Researcher: The surface our minibinder covers on the target, a KaiC-like domain-containing protein, is a patch of helices and adjoining loops, where a few hydrophobic side chains lie among polar and charged ones.

The target sequence is: MEFKMGEDNKKIILALSPSRTYRENNLAMLKEVQKRDELRTIIICLNQPQSFLMDFYGKNGIDMNRVFFVDAITKYATGSAPKNIENCLFVSRPGDLTSMSIAVTSVINKFKNDKIIIFLDSVNALLIHTNSVNLTKFIHFIISKLRVLNISGIFLAVEKGLDPILLNQIMLFADEMVEFPDGSQQ

The starting binder is: NEEKIEEIEDLLEELEELLNGDDYYDVVEEIFDAVQENGGTFDDMSSDGLDKIIKLVKKHIKKYS

Modeller: The structures and the changes in binding we discuss are all predicted, not measured. Residues numbered up to 65 are the binder's here, and all higher numbers are the target's.

Researcher: The first trial is F42->Y, in a binder loop, where the phenylalanine only grazes target I102. How does it affect the thermodynamic favourability of binding?

Modeller: Predicted favourability is about the same, so the starting design remains the incumbent, our best so far. Tyrosine also just brushes I102, and its hydroxyl apparently finds no partner in this setting.

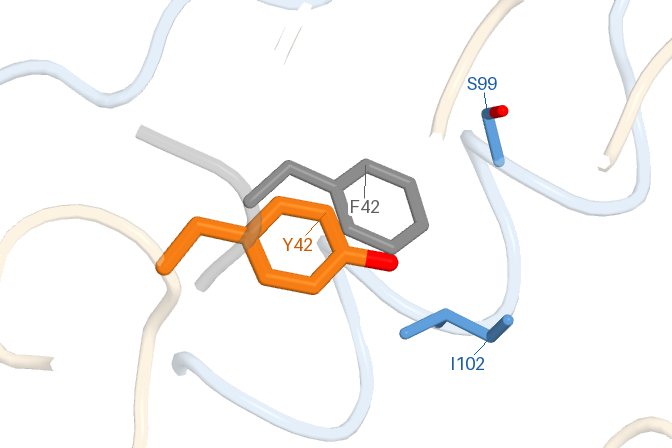
F42->Y beside target S99 and I102, with the old side chain gray, the new one orange and target residues blue. The close-ups each come from a single predicted structure, whose polar contacts are dashed; the text goes by what most predictions agree on, which may be fewer bonds.

Researcher: E16, in binder helix 1, rests against L97 and hydrogen-bonds to the backbone of L97 and T98, close to the like charge of D96. True or false: E16->D would favour binding.

Modeller: False; predicted binding is essentially unaffected, and E16 stays. Aspartate keeps those backbone bonds and adds one to the T98 side chain, but still lies near D96. The balance of attraction and repulsion probably changes little.

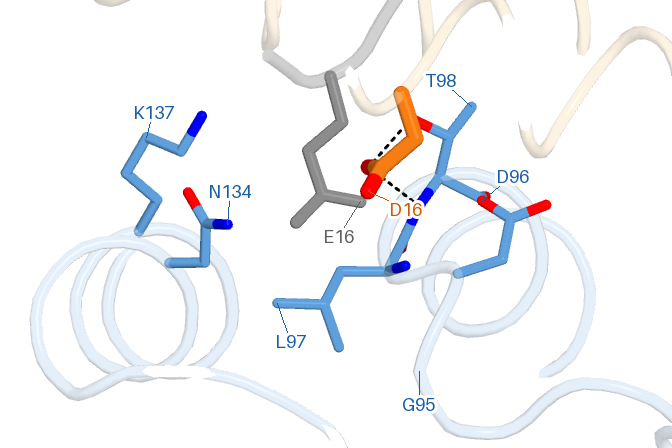
E16->D with target D96, L97 and T98.

Researcher: V28, in binder helix 2, sits against target F141. Does V28->Y compromise recognition of the target?

Modeller: Yes, predicted recognition suffers. No reliable bound arrangement emerges, so there are no new contacts to read. A large ring may simply not fit where valine does.

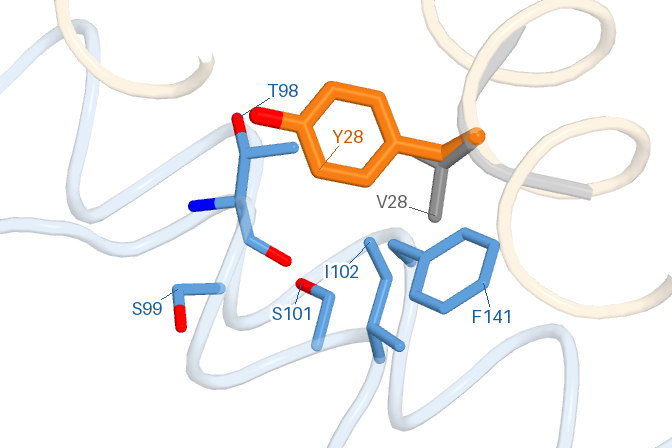
V28->Y laid onto the earlier design's pose, near target S101, I102 and F141.

Researcher: F32, also in helix 2, lies against T105, S106 and N109. After F32->Y, does the binder attach better than before?

Modeller: Yes, it is predicted to attach better, and this becomes the incumbent. The ring keeps its contacts with T105 and S106, and the tyrosine hydrogen-bonds to N109. A ring with a polar tip likely suits this polar stretch of target helix.

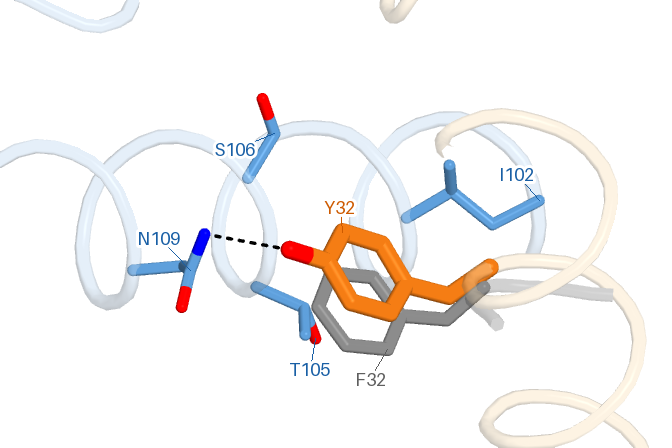
F32->Y with target T105, S106 and N109.

Researcher: E29 in helix 2 forms a salt bridge with target K145. What does E29->I do to the favourability of binding?

Modeller: It drops sharply in the prediction, and the binder cannot be placed with confidence. Isoleucine cannot pair with lysine's positive charge, so losing the salt bridge is the likely cause.

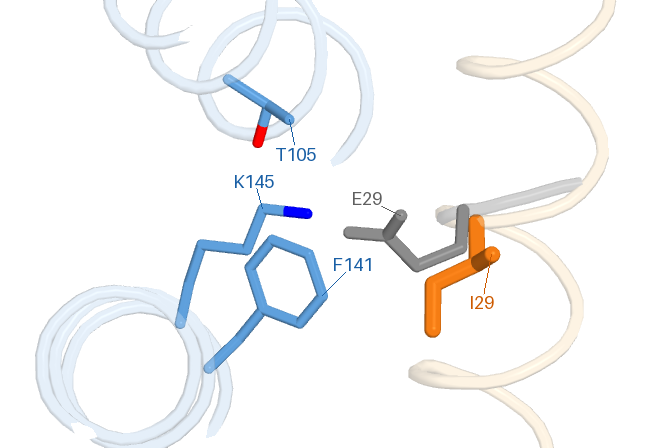
E29->I with target F141 and K145.

Researcher: Next come Y24->P, E29->D and Y32->E together, all in helix 2. Y24 hydrogen-bonds to L97, T98 and S101 and touches F141; E29 pairs with K145; Y32 meets T105, S106 and N109. True or false: this set would favour binding over the incumbent.

Modeller: False; it is predicted to disfavour binding. The binder shifts, and P24 makes no lasting contact. D29 keeps the K145 bridge, while E32 also pairs with K145 and bonds to T105. Losing two rings, or putting proline in a helix, may outweigh that, but no single replacement can be blamed.

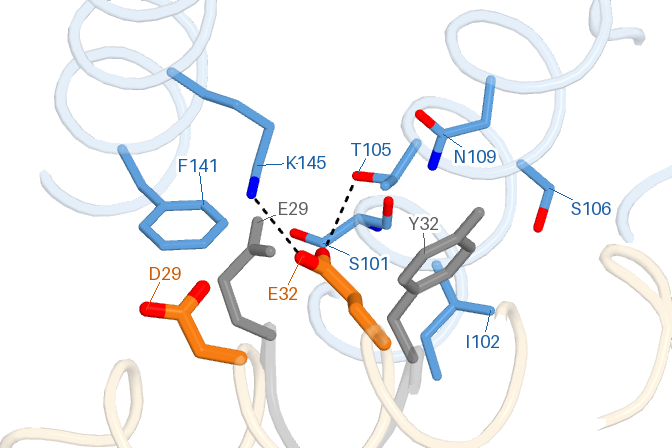
Y32->E and E29->D with target I102, T105, F141 and K145.

Researcher: D10 in helix 1 makes a salt bridge with target R93. Does D10->Y compromise recognition?

Modeller: Yes, modelled recognition is compromised. Tyrosine hardly reaches R93, and binder E9 loses its own bridge to that arginine. A negative charge probably serves better here than a ring.

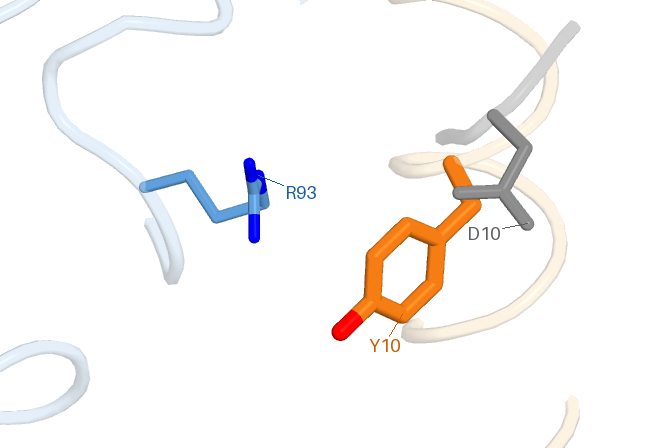
D10->Y with target R93.

Researcher: E6, earlier in helix 1, only skims R93. Does the binder attach better after E6->D?

Modeller: No, it is expected to attach about as before, so E6 stays. Aspartate does form a salt bridge with R93, but that arginine already has acidic partners, and another may add little.

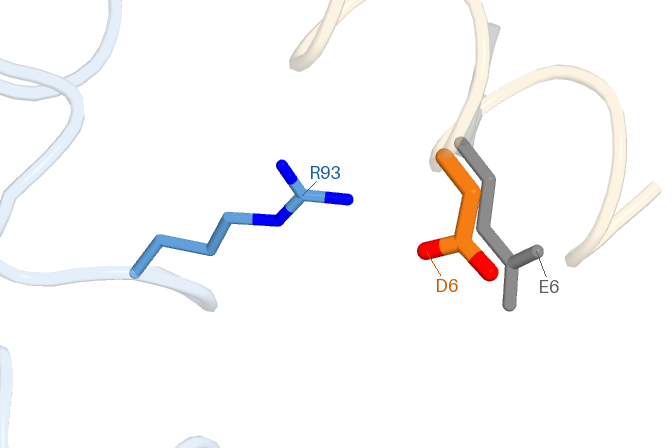
E6->D with target R93.

Researcher: Now take D10->E, L19->I and Y32->F. D10 pairs with R93, the backbone of loop residue L19 bonds to K137, and Y32 bonds to N109. How does thermodynamic favourability respond?

Modeller: It is computed to go down. E10 touches R93 without a salt bridge, I19 has no persistent contact, and F32 meets N109 without a hydrogen bond. Undoing the earlier tyrosine gain probably contributes, though the three effects are not separated.

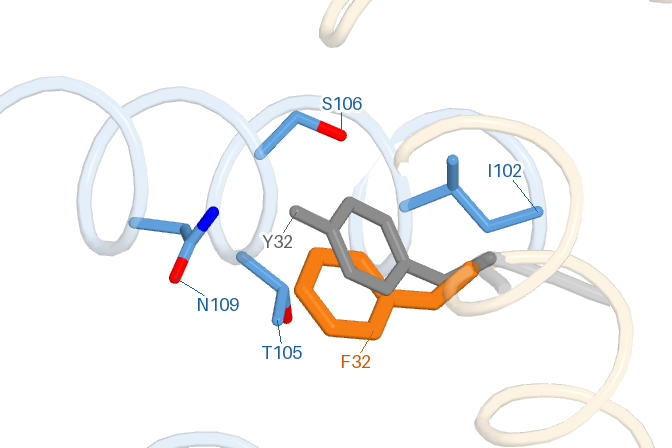
Y32->F with target T105, S106 and N109.

Researcher: E17, late in helix 1, hydrogen-bonds to target N134. True or false: E17->T would favour binding.

Modeller: False; it is predicted to disfavour binding strongly, with no dependable placement of the binder. Threonine is neutral and branched near the backbone, and may be a poor substitute for a carboxylate facing N134.

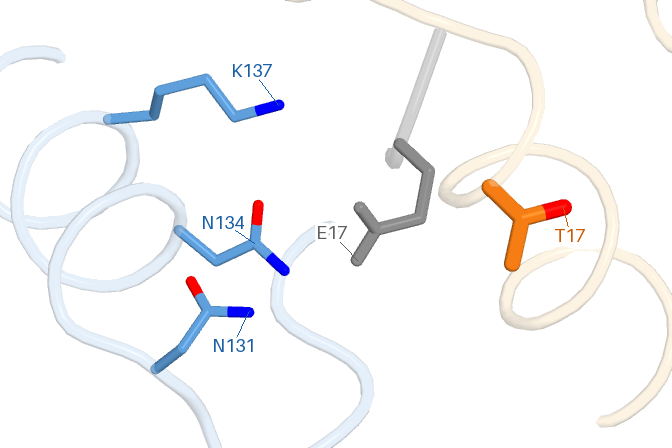
E17->T with target N131, N134 and K137.

Researcher: Consider E16->D, E17->S and Y25->F. In the incumbent, E16 contacts L97, T98, N134 and K137, E17 bonds to N134, and Y25 in helix 2 leans on F141, S144 and K145. Is recognition compromised?

Modeller: Yes, predicted recognition is poorer. D16 holds L97 and T98 but lets go of N134 and K137, S17 has no stable contact, and F25 lies against H140 and F141. Since E16->D alone is neutral in the starting design, the lost bond at 17 is a plausible but unproven cause.

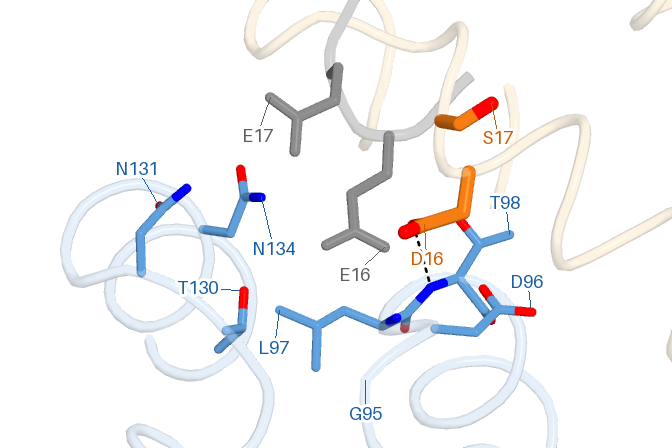
E16->D and E17->S with target D96, L97, T98 and N134.

Researcher: N20, in the loop between helices 1 and 2, makes only glancing contact with K137. After N20->T, does the binder attach better?

Modeller: No, it is predicted to attach less well. T20 makes no steady contact, and binder E16 loses its contacts with T98's side chain, N134 and K137. The effect may be indirect, through the loop's shape.

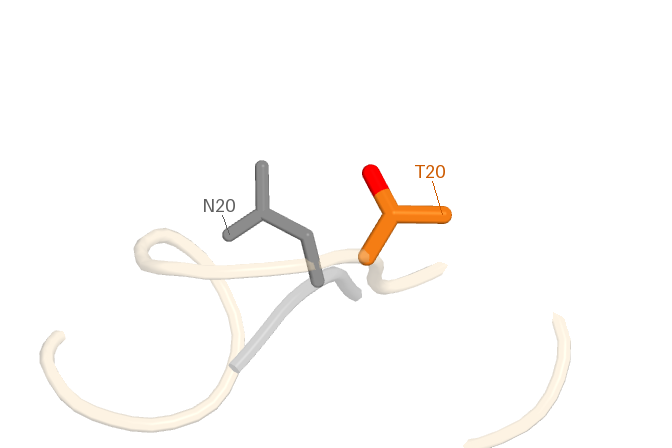
N20->T, with no target residue near enough to be drawn.

Researcher: The next trial combines E9->N and L12->N in helix 1 with F42->Y. E9 bonds to S92 and pairs with R93, L12 rests on T98 and S99, and F42 now has no consistent contact. How is the favourability of binding affected?

Modeller: Predicted favourability rises greatly, and all three replacements join Y32 in the new incumbent. N9 hydrogen-bonds to S92 and D96, N12 to D96 and S99, and Y42 to S99. Neutral amides probably suit the surroundings of acidic D96 better than a glutamate and a leucine do. The credit belongs to the set, which forms a linked network of hydrogen bonds.

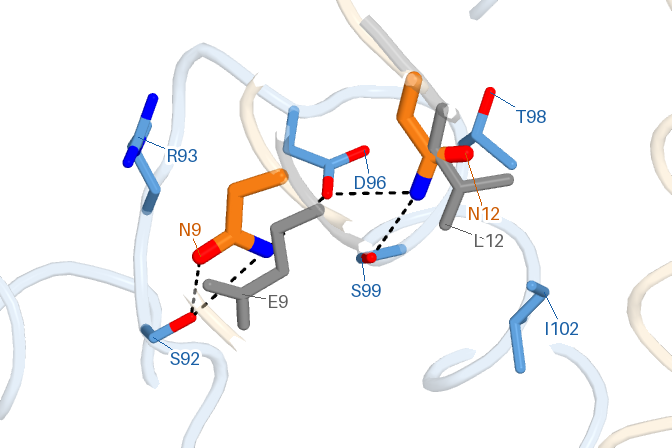
E9->N and L12->N with target S92, R93, D96 and S99.

Researcher: Now D10->W, E13->Y and V35->R. D10 and E13 in helix 1 both pair with R93, E13 also touches G95 and D96, and V35 in helix 2 contacts I102. True or false: these would favour binding.

Modeller: False; predicted binding is far worse, and no trustworthy complex emerges. The set removes two salt bridges and puts a charge beside hydrophobic I102, any of which could be responsible.

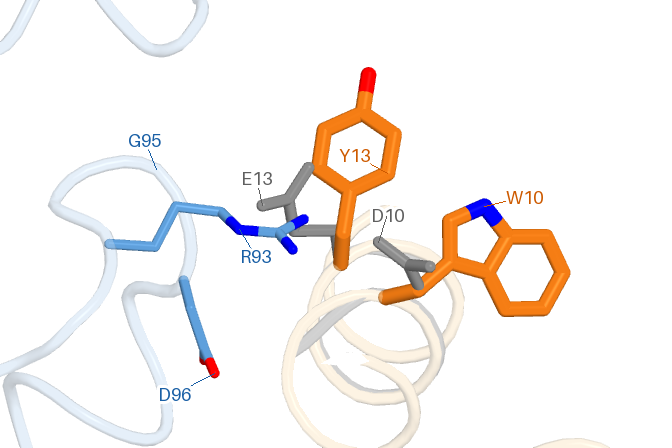
E13->Y and D10->W laid onto the earlier design's pose, with target R93, G95 and D96.

Researcher: V28 still sits against F141. Does V28->L compromise recognition?

Modeller: Yes, severely in the prediction, which leaves the binder's position uncertain. Leucine is hydrophobic too, and only one carbon larger. Together with the tyrosine result, that suggests a tight limit on size or shape.

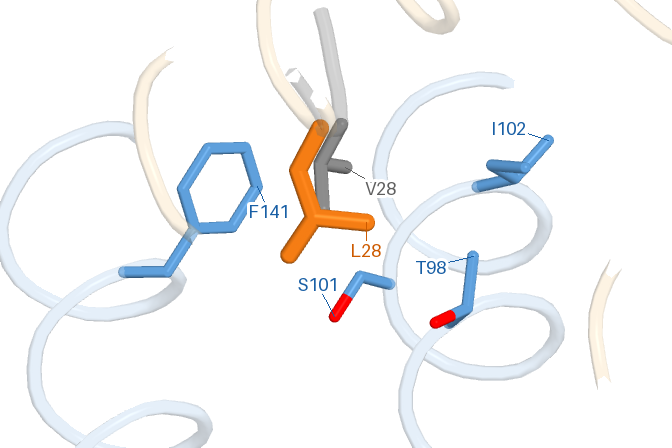
V28->L with target T98, S101, I102 and F141.

Researcher: Take L19->P, G21->Q and V35->Y. The L19 backbone bonds to K137, G21 at the start of helix 2 just brushes that lysine, and V35 touches I102. Does the binder attach better afterwards?

Modeller: No, it is expected to attach far less well, and there is no reliable structure to explain why. Adding proline and removing glycine could distort the turn, while tyrosine could crowd I102.

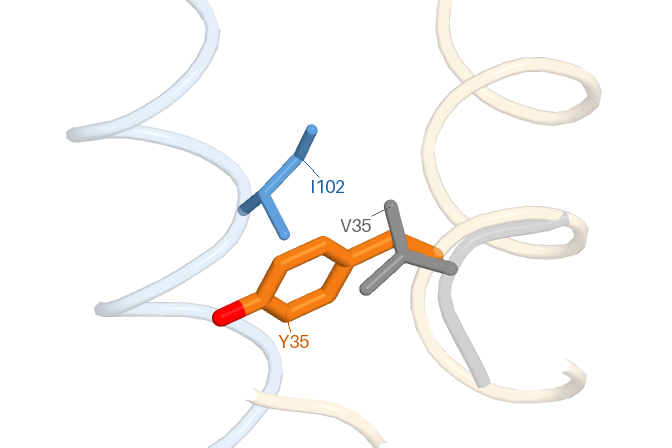
V35->Y laid onto the earlier design's pose, beside target I102.

Researcher: Loop residue Y42 now lies against S99 and hydrogen-bonds to it. How does Y42->F affect thermodynamic favourability?

Modeller: Computed favourability falls steeply, and the binder has no well-defined placement. This isolates the hydroxyl, which makes little difference in the starting design but matters greatly here. Its value probably depends on its neighbours, perhaps N12, which shares S99 with it.

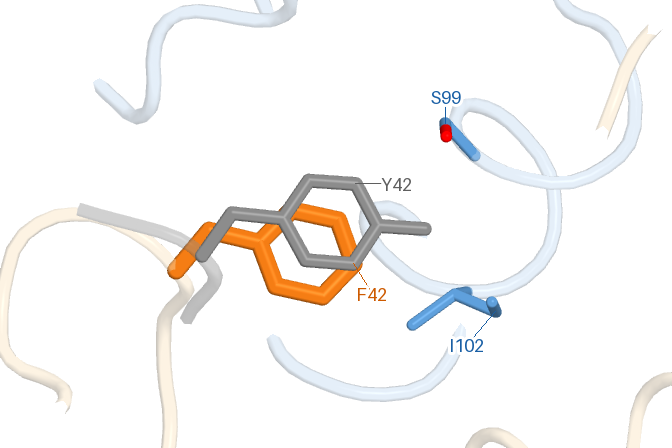
Y42->F with target S99 and I102.

Researcher: In the incumbent, E17 hydrogen-bonds to both N131 and N134. True or false: E17->D would favour binding.

Modeller: True, predicted binding improves, and D17 is kept. It bonds only to N134, so the contacts do not explain the gain. Given the threonine and serine variants, the carboxylate seems to matter, and a shorter side chain may cost less to hold still.

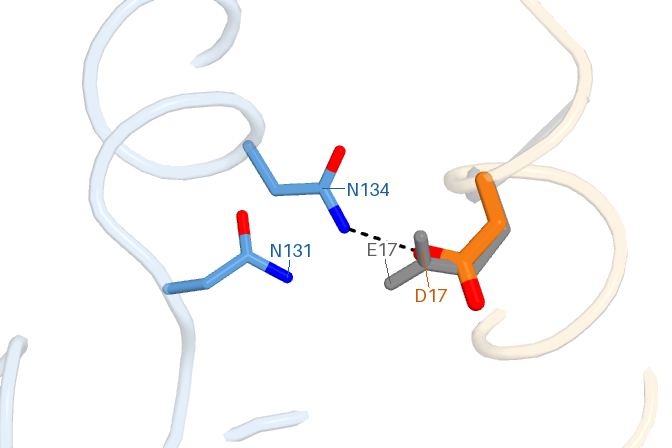
E17->D with target N131 and N134.

Researcher: Which design comes out best overall?

Modeller: The one carrying E9->N, L12->N, E17->D, F32->Y and F42->Y. Its predicted binding is far better than the starting design's, and its interface is modelled with confidence.

Its sequence is: NEEKIEEINDLNEELEDLLNGDDYYDVVEEIYDAVQENGGTYDDMSSDGLDKIIKLVKKHIKKYS

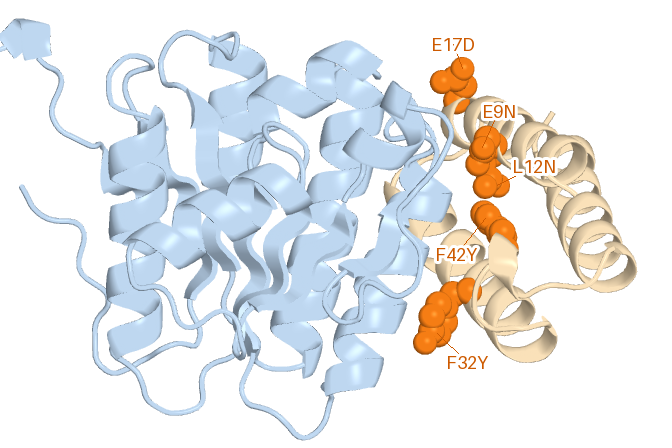
The whole final complex, with the target pale blue, the binder pale orange and side chains that differ from the start as orange spheres.

Researcher: What does this target want from a binder?

Modeller: Along helix 1, the predictions favour polar side chains. Asparagines at 9 and 12, together with tyrosine at loop position 42, engage target S92, D96 and S99. Acids at 10 and 13 pair with R93, an acid at 16 holds the backbone of L97 and T98, and aspartate at 17 meets N134.

Along helix 2, they favour a small valine at 28 against F141, an acid at 29 for K145, and tyrosine at 32 to reach N109. The modelled interface also has Y24 and Y25 on F141, I31 and V35 on I102, and loop residue D43 paired with K75, though no trial tests these individually.

The predictions argue against enlarging position 28, removing the charge at 10, 17 or 29, disturbing the turn around 19 to 21, or dropping the hydroxyl at 42 once the surrounding hydrogen bonds are in place.